The target is a secretion system C-terminal sorting domain-containing protein from Poribacteria bacterium.

Target sequence: MSSETVYNYPNPFRSSQGTTFRYVANEEVEEITVQIFNLNGEPIGILRRNGDGDIKWPNPDLNFGLYVYQMEVQLGTGQTRTFQRLLQVE

Starting nanobody, numbered sequentially rather than by an antibody scheme: QVQLQESGGGLVQAGGSLRLSCAASGSLSGLLADGWYRQAPGKEREFVAAIARSGKTYYADSVKGRFTISRDNAKNTVYLQMNSLKPEDTAVYYCAVYIMPRRLKSYWGQGTQVTVSS

A model of the two together, with the target as the first chain:
């Protein structure tokens, strides 16, 4: 069991397998946004979900390597939290 | 600005070991990760290993079990321990630092040659 607030699984993952983004919290979530960047800082995808829950990214069609994702979580309180993590495609 | 100094490359026989070092100077505010990449002549640069600020490590399949990445936060230095070296590991190895205050920025070293003879 992961103790992290934000993660994706599997990680690493194959593109054909896809991956799932998760936010773990004891609070009301309005919206989750995941933006993915390559290591040159170029955005390569964006995923959104209303409410809490998993965000699935089936078959993103990415080359092998390391990427960064930024998760933005809008809470029911009106606050926004932002997280940055590594993503490995194998 | 971040400046990177690489060391530890050289010539080694197959089955041998080398330890690469990458010392960083400058501001590391916003550090996401340190990484190692390699490029053989006539080939594309490829990912080798990375270590996130949290300490989580990532490896290319071709080096798993043989290479270990680590970070000494007191020295702002990242290491790549390379064991059981093969001729296929021959390449110029580059260290990189990824920093994201508002947008991702990457800083790269000049590279250090690793040559593995059979």
């Amino acid at each position: 069991m992961s103790s992290e607030t934000v993660y994706n699984y599997p990680n690493p993952f194959r593109s054909s397998q896809g991956t799932t983004f998760r936010y773990v919290a004891n609070e009301e979530v309005e919206e989750i946004t995941v933006q993915i960047f390559n290591l040159n800082g170029e955005p390569i995808g964006i995923l959104r979900r209303n409410g809490d829950g998993d965000i699935k990214w089936p078959n993103p069609d990415l080359n092998f390597g390391l990427y960064v994702y930024q998760m933005e979580v809008q809470l029911g309180t009106g606050q926004t939290r932002t997280f940055q993590r590594l993503l490995q495609v194998e | 600005q971040v400046q990177l100094q690489e060391s530890g490359g050289g010539l080694v026989q197959a089955g041998g070991s080398l330890r690469l070092s990458c010392a960083a100077s400058g501001s590391l505010s916003g550090l996401l990760a340190d990484g190692w990449y390699r490029q053989a002549p006539g080939k594309e640069r490829e990912f080798v290993a990375a270590i996130a600020r949290s300490g989580k490590t990532y490896y290319a399949d071709s080096v798993k079990g043989r290479f270990t990445i680590s970070r000494d936060n007191a020295k702002n230095t990242v290491y790549l321990q390379m064991n059981s070296l093969k001729p296929e590991d021959t390449a110029v190895y580059y260290c990189a630092v990824y920093i994201m205050p508002r947008r991702l920025k990457s800083y790269w070293g000049q590279g250090t040659q690793v040559t593995v003879s059979s």

Every structure and outcome here is computed, and none is measured in an assay.

We begin with A33->W in the binder's CDR1, where alanine rests against the target's L86. The way I read the prediction, this edit is a large loss for binding. The mutant has no reliable placement on the target, so there are no new contacts to inspect. Probably the indole ring needs more room than this site offers. The starting design remains the running best.

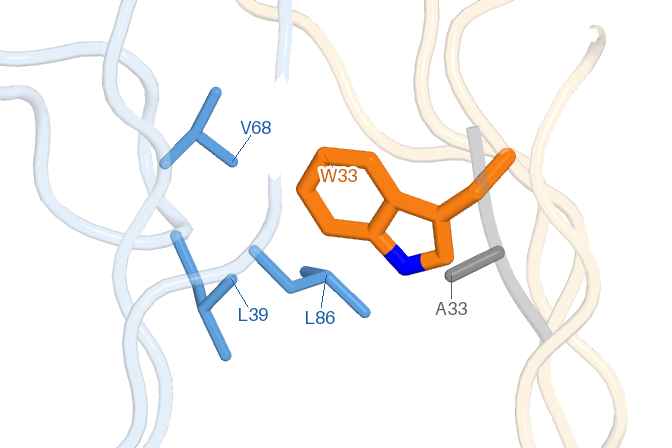
A33->W near the target's L39, V68 and L86, with the old side chain gray, the new one orange and target residues blue. In every panel, a dashed line is a polar contact in that particular model; the discussion ignores those that don't recur across predictions.

Next is Y98->W in CDR3, where tyrosine lies against the target's L39. If you make this edit, predicted binding goes up. Tryptophan has the same partner, so the contacts alone don't explain the gain, though a broader ring may cover the leucine better. W98 joins the running best.

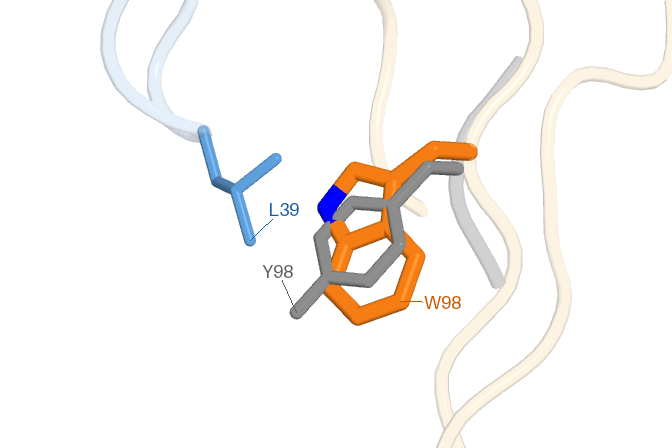
Y98->W beside the target's L39.

Y58->F removes a hydroxyl from CDR2. The tyrosine touches the target's L66, L86 and Q88, and hydrogen-bonds to the backbone of L86. This mutant, set against the running best, is a stronger predicted binder. Phenylalanine gives up the hydrogen bond, keeps all three partners and also reaches L87. A purely nonpolar ring apparently suits this leucine-rich surface, and F58 is carried forward.

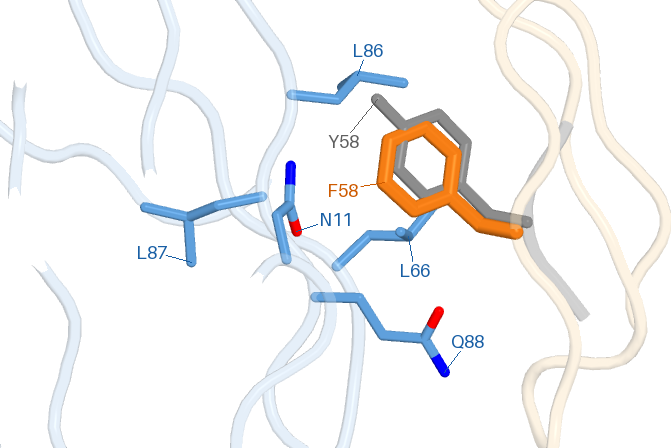
Y58->F among the target's N11, L66, L86, L87 and Q88.

Its CDR2 neighbor is edited in Y59->D. The tyrosine makes a backbone hydrogen bond to the target's Q88. As modelled, this edit is a loss for binding. The bond survives, but the salt bridge from the binder's K64 to the target's E90 disappears. The binder's D61 already sits near E90, so another acid may be unwelcome in this region. Y59 stays.

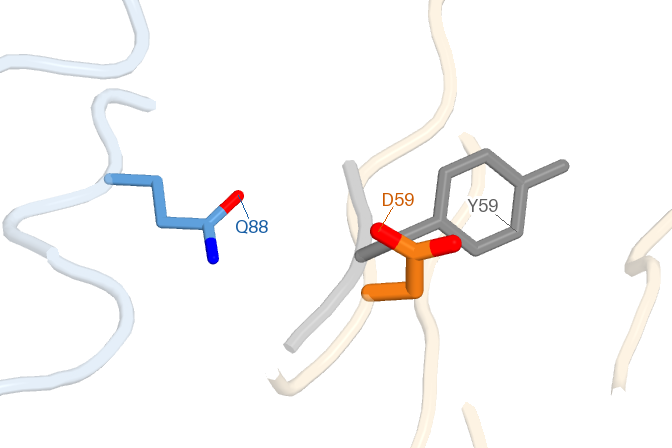
Y59->D beside the target's Q88.

A33->M returns to the CDR1 alanine that touches the target's L86. Make this edit, and computed binding goes down. Methionine reaches L39 and L66 as well as L86, and the binder's W98 gains a hydrogen bond to the L39 backbone, while F58 loses L87. Extra contacts need not mean a better fit: like tryptophan, methionine probably crowds the site. Alanine stays.

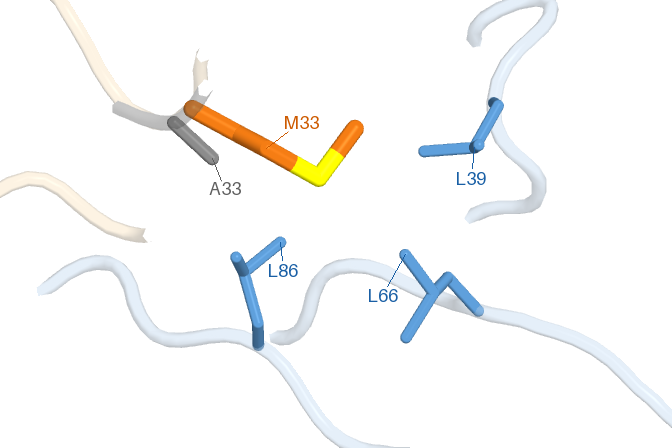
A33->M among the target's L39, L66 and L86.

The next mutant combines L32->R in CDR1 with Y59->Q in CDR2. The leucine contacts the target's V68, Q84 and L86, and the tyrosine has its backbone bond to Q88. Against the running best, this is a much weaker predicted binder, and both edits are dropped.

Arginine hydrogen-bonds to Q84 but leaves V68 and L86, while glutamine keeps the backbone bond. Elsewhere, the binder's F47 picks up Q88 and F58 loses L87. Replacing hydrophobic contacts with a charged group is a plausible cause, but the two edits cannot be separated.

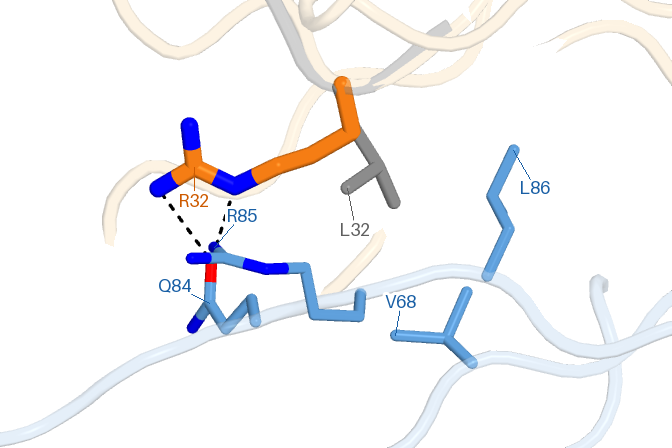
L32->R near the target's V68, Q84, R85 and L86.

Y59->P puts proline at the position whose backbone bonds to the target's Q88. I read this one as a large predicted loss. The hydrogen bond persists, and the neighboring F58 loses the target's L87, which hardly explains so big a drop. Proline restricts the backbone and has no amide hydrogen, so it may strain this stretch of CDR2. We keep tyrosine.

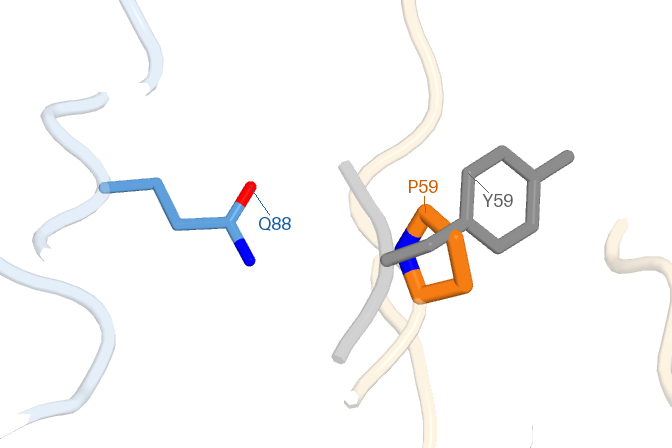
Y59->P beside the target's Q88.

In CDR3, L104->K replaces a leucine that nestles against the target's L39, G41 and V68. With this edit, modelled binding falls sharply. Lysine touches N40 and G41, abandoning both hydrophobic partners, and the binder's F58 again loses L87. The charged side chain probably turns away from a nonpolar patch that leucine covers well. L104 stays.

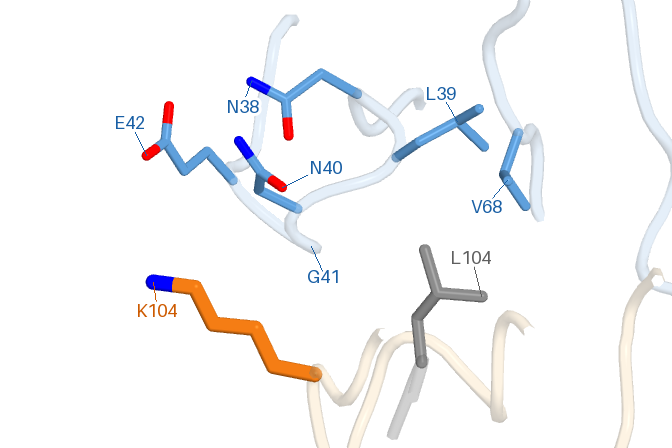
L104->K near the target's L39, N40, G41 and V68.

Also in CDR3 is M100->D. The methionine touches the target's Q84, and in the starting design it reaches F37 and Q70 too. The mutant is expected to bind far more weakly than the running best. No dependable bound arrangement emerges. A short, charged side chain is likely costly to bury near F37 and V68, and the edit is discarded.

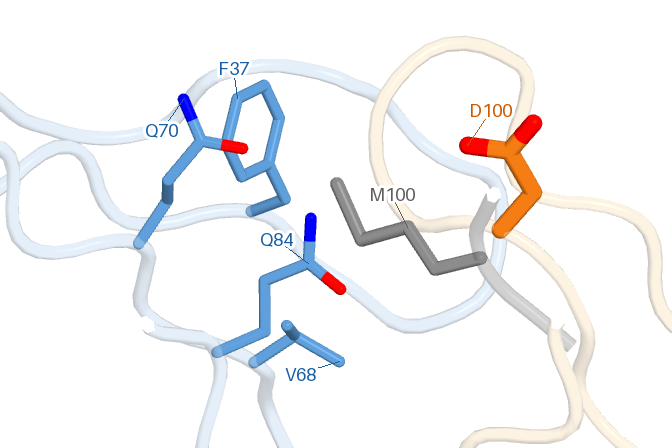
M100->D near the target's F37, V68, Q70 and Q84.

Y59->E again replaces the tyrosine whose backbone holds the target's Q88. To my eye, the prediction is a loss for binding. The backbone bond remains and no other contact changes, so the contacts offer no explanation. Both acids now fare poorly here, which is consistent with repulsion from the target's E90. The running best is unchanged.

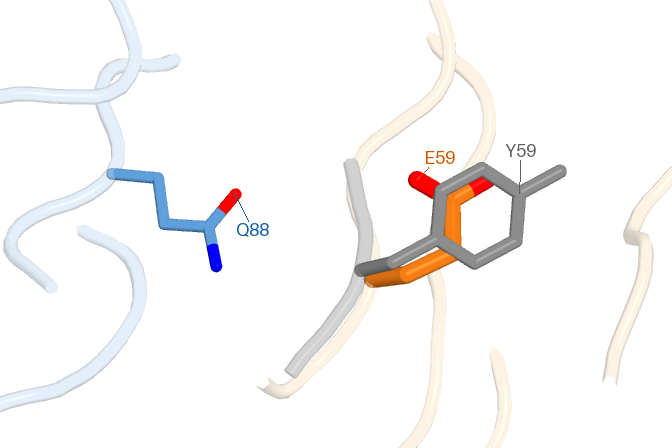
Y59->E beside the target's Q88.

M100->W puts a large aromatic in CDR3, in place of the methionine that contacts the target's Q84. If you make this edit, predicted binding goes up a great deal. Tryptophan keeps Q84 and adds F37 and V68. It seems to fill a roomy, partly hydrophobic site that methionine covers incompletely and aspartate does not suit. W100 enters the running best.

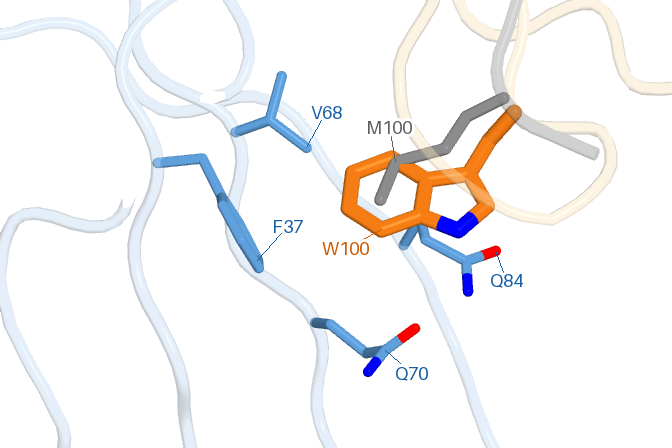
M100->W among the target's F37, V68, Q70 and Q84.

F58->T exchanges the CDR2 ring lying against the target's L66, L86 and Q88 for a small polar side chain. Set against the running best, this mutant is a much weaker predicted binder, so F58 stays.

Threonine hydrogen-bonds to Q88 and touches the target's F64, but leaves both leucines. The binder's F47, A50 and A52 find new contacts with F64, L66 and L86, respectively. Meanwhile, its L32 loses L86, Y59 loses its bond to Q88, and D61 moves away from E90. Such widespread change suggests that the ring helps set how the whole nanobody sits.

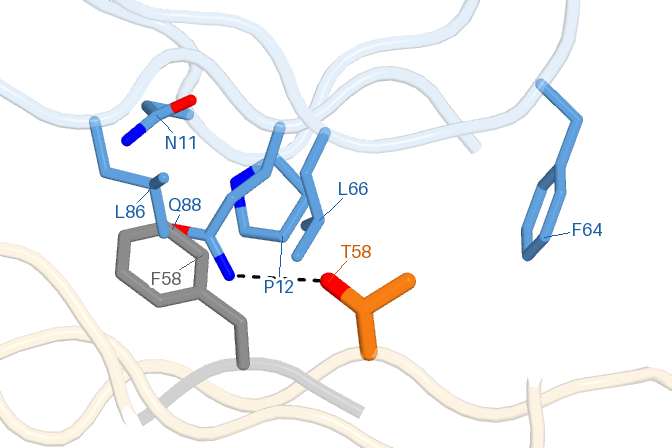
F58->T near the target's F64, L66, L86 and Q88.

L104->Y tries an aromatic where the CDR3 leucine meets the target's L39, G41 and V68. As I see it, this is a predicted loss. Tyrosine touches L39, N40 and G41 and hydrogen-bonds to the L39 backbone, but it misses V68. Lysine also misses V68, so leucine's advantage may lie in bridging that valine and L39. Leucine is retained.

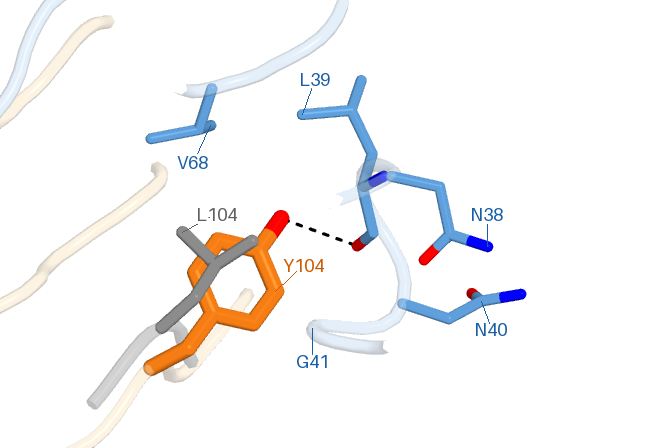
L104->Y near the target's L39, N40, G41 and V68.

Now F58->G in CDR2 comes together with S106->A in CDR3. The phenylalanine contacts the target's L66, L86 and Q88, while the serine only grazes L39. Make both edits, and computed binding drops steeply. Neither is kept.

Glycine just brushes Q88, and alanine has no consistent partner. As with threonine at 58, the binder's L32 loses L86, Y59 loses Q88 and D61 leaves E90. Its R53 also approaches the target's R85, a like charge. The missing ring is the likelier cause, although this mutant does not isolate it.

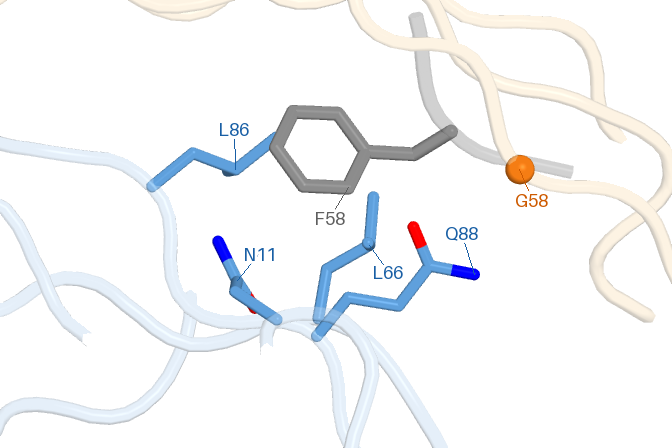
F58->G near the target's N11, L66, L86 and Q88.

Another mutant pairs L32->M with F58->M. The CDR1 leucine touches the target's V68, Q84, R85 and L86, and the CDR2 phenylalanine touches L66, L86 and Q88. Compared with the running best, it is predicted to bind far more weakly, and we keep neither edit.

Both methionines lose L86, with M58 spreading across the target's F64, G65, L66, Q88, V89 and E90. The binder's F47 trades L66 for F64, A50 and A52 make new contacts, and the Y59 backbone bond goes. This resembles the shift seen with F58->T, suggesting that a flexible hydrophobe cannot stand in for the ring, though M32 may contribute.

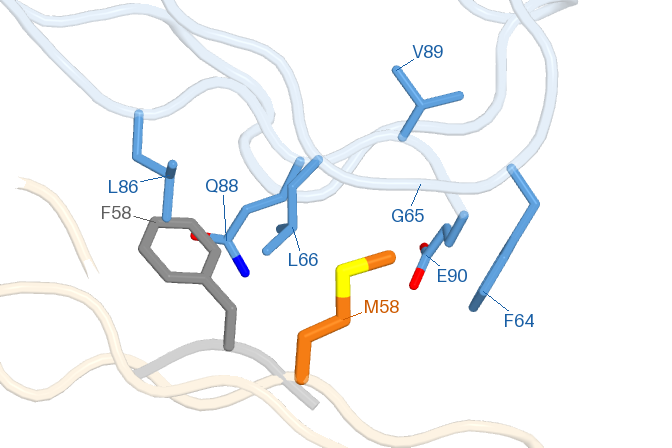
F58->M near the target's F64, L66, L86, Q88 and E90.

Two adjacent CDR1 edits follow, L32->I and A33->G. Leucine contacts the target's V68, Q84, R85 and L86, and alanine contacts L86. I read the pair as a predicted gain, and both join the running best.

Isoleucine keeps all of leucine's partners, while glycine scarcely reaches L86. Elsewhere, the binder's A50 and W98 gain L66, and S106 forms a hydrogen bond to the L39 backbone. Less bulk at 33 may let the surfaces settle closer, which would fit the results with tryptophan and methionine there. Still, neither edit can take the credit alone.

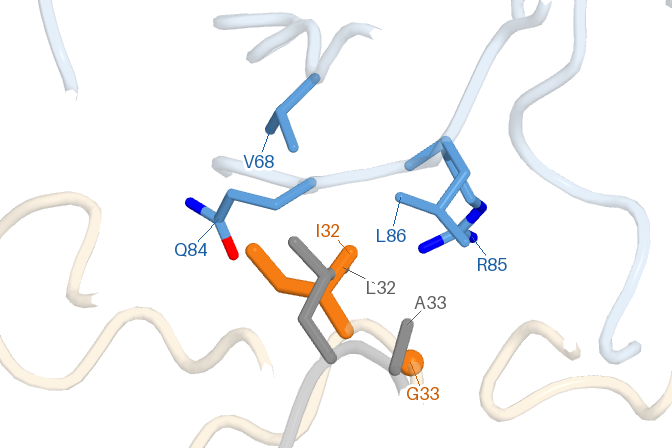
L32->I and A33->G near the target's V68, Q84, R85 and L86.

S106->G removes the CDR3 serine that now hydrogen-bonds to the backbone of the target's L39. If you make this edit, predicted binding stays about where it is. Glycine holds no lasting contact, so the bond apparently adds little, perhaps because water can satisfy the same groups. The running best keeps serine.

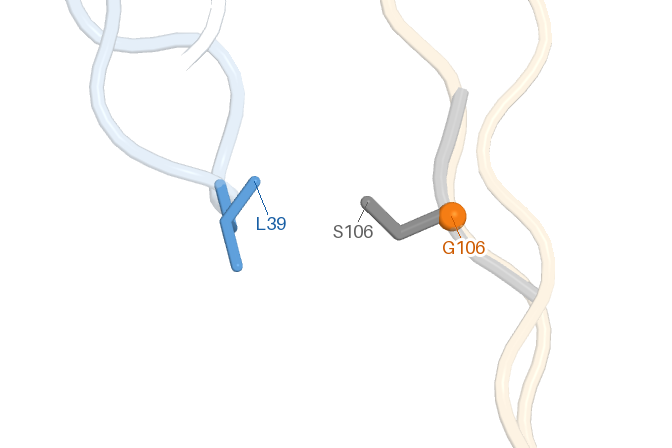
S106->G beside the target's L39.

Y59->S puts a small, neutral residue at the CDR2 position that bonds through its backbone to the target's Q88. This mutant is a roughly equivalent predicted binder to the running best. The bond persists, and the ring appears dispensable. The earlier losses with acids and proline therefore more likely reflect charge and backbone geometry. Tyrosine stays.

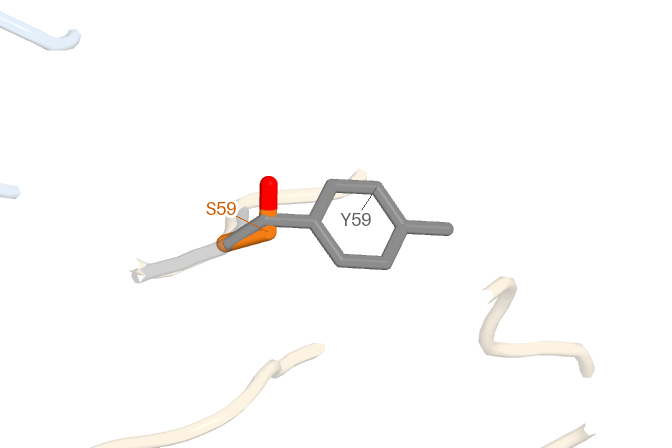
Y59->S, with no target residue close enough to be drawn.

I32->M in CDR1 is combined with W100->T in CDR3. Isoleucine touches the target's V68, Q84, R85 and L86, and tryptophan touches F37, V68, Q70 and Q84. As modelled, the pair is a large loss for binding, and both edits are dropped.

Methionine retains isoleucine's partners, and the binder's F58 regains L87. Threonine hydrogen-bonds to Q84 but leaves F37, V68 and Q70. Emptying the tryptophan's site is the likely main cost, though the edits are not tested apart.

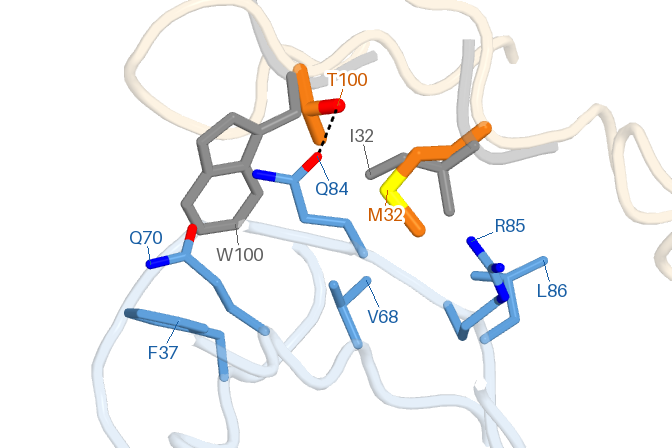
I32->M and W100->T near the target's F37, V68, Q70, Q84, R85 and L86.

The overall best carries L32->I, A33->G, Y58->F, Y98->W and M100->W. It is predicted to bind far better than the starting design, with a confidently modelled interface.

Final sequence: QVQLQESGGGLVQAGGSLRLSCAASGSLSGLIGDGWYRQAPGKEREFVAAIARSGKTFYADSVKGRFTISRDNAKNTVYLQMNSLKPEDTAVYYCAVWIWPRRLKSYWGQGTQVTVSS

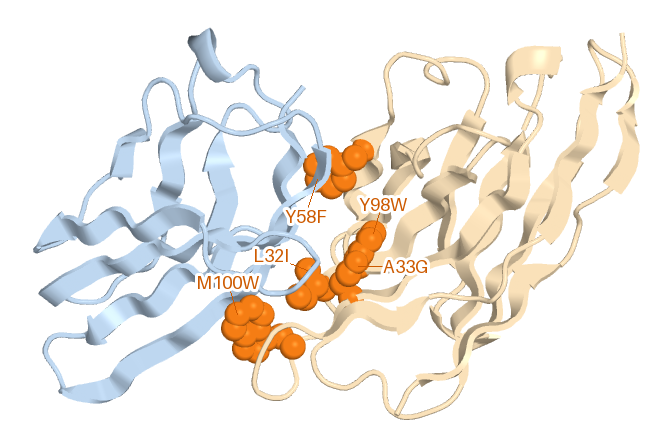
The whole final complex, with the target pale blue, the binder pale orange and side chains that differ from the start as orange spheres.

For this target, the predictions favor well-fitted nonpolar side chains over the strand residues F37, L66, V68 and L86 and the loop residue L39. On the binder, that means phenylalanine at 58 against L66, L86 and Q88, tryptophan at 100 against F37, V68, Q70 and Q84, and tryptophan at 98 against L39 and L66. Leucine at 104 bridges L39 and V68. A branched hydrophobe at 32 covers V68 and L86, paired with a very small residue at 33.

Polar contacts complete the modelled interface: the binder's K56 bonds to the backbone of the target's N11, its K64 pairs with E90, and the backbone at 59 holds Q88. Position 59 tolerates serine, and 106 tolerates glycine.

The predictions disfavor bulk at 33, acids or proline at 59, loss of the ring at 58, short polar residues at 100, and lysine or tyrosine at 104. Arginine at 32 is also suspect, though it appears only alongside another edit. Wherever a mutant trades hydrophobic contact for a new hydrogen bond, the predictions favor keeping the hydrophobic contact.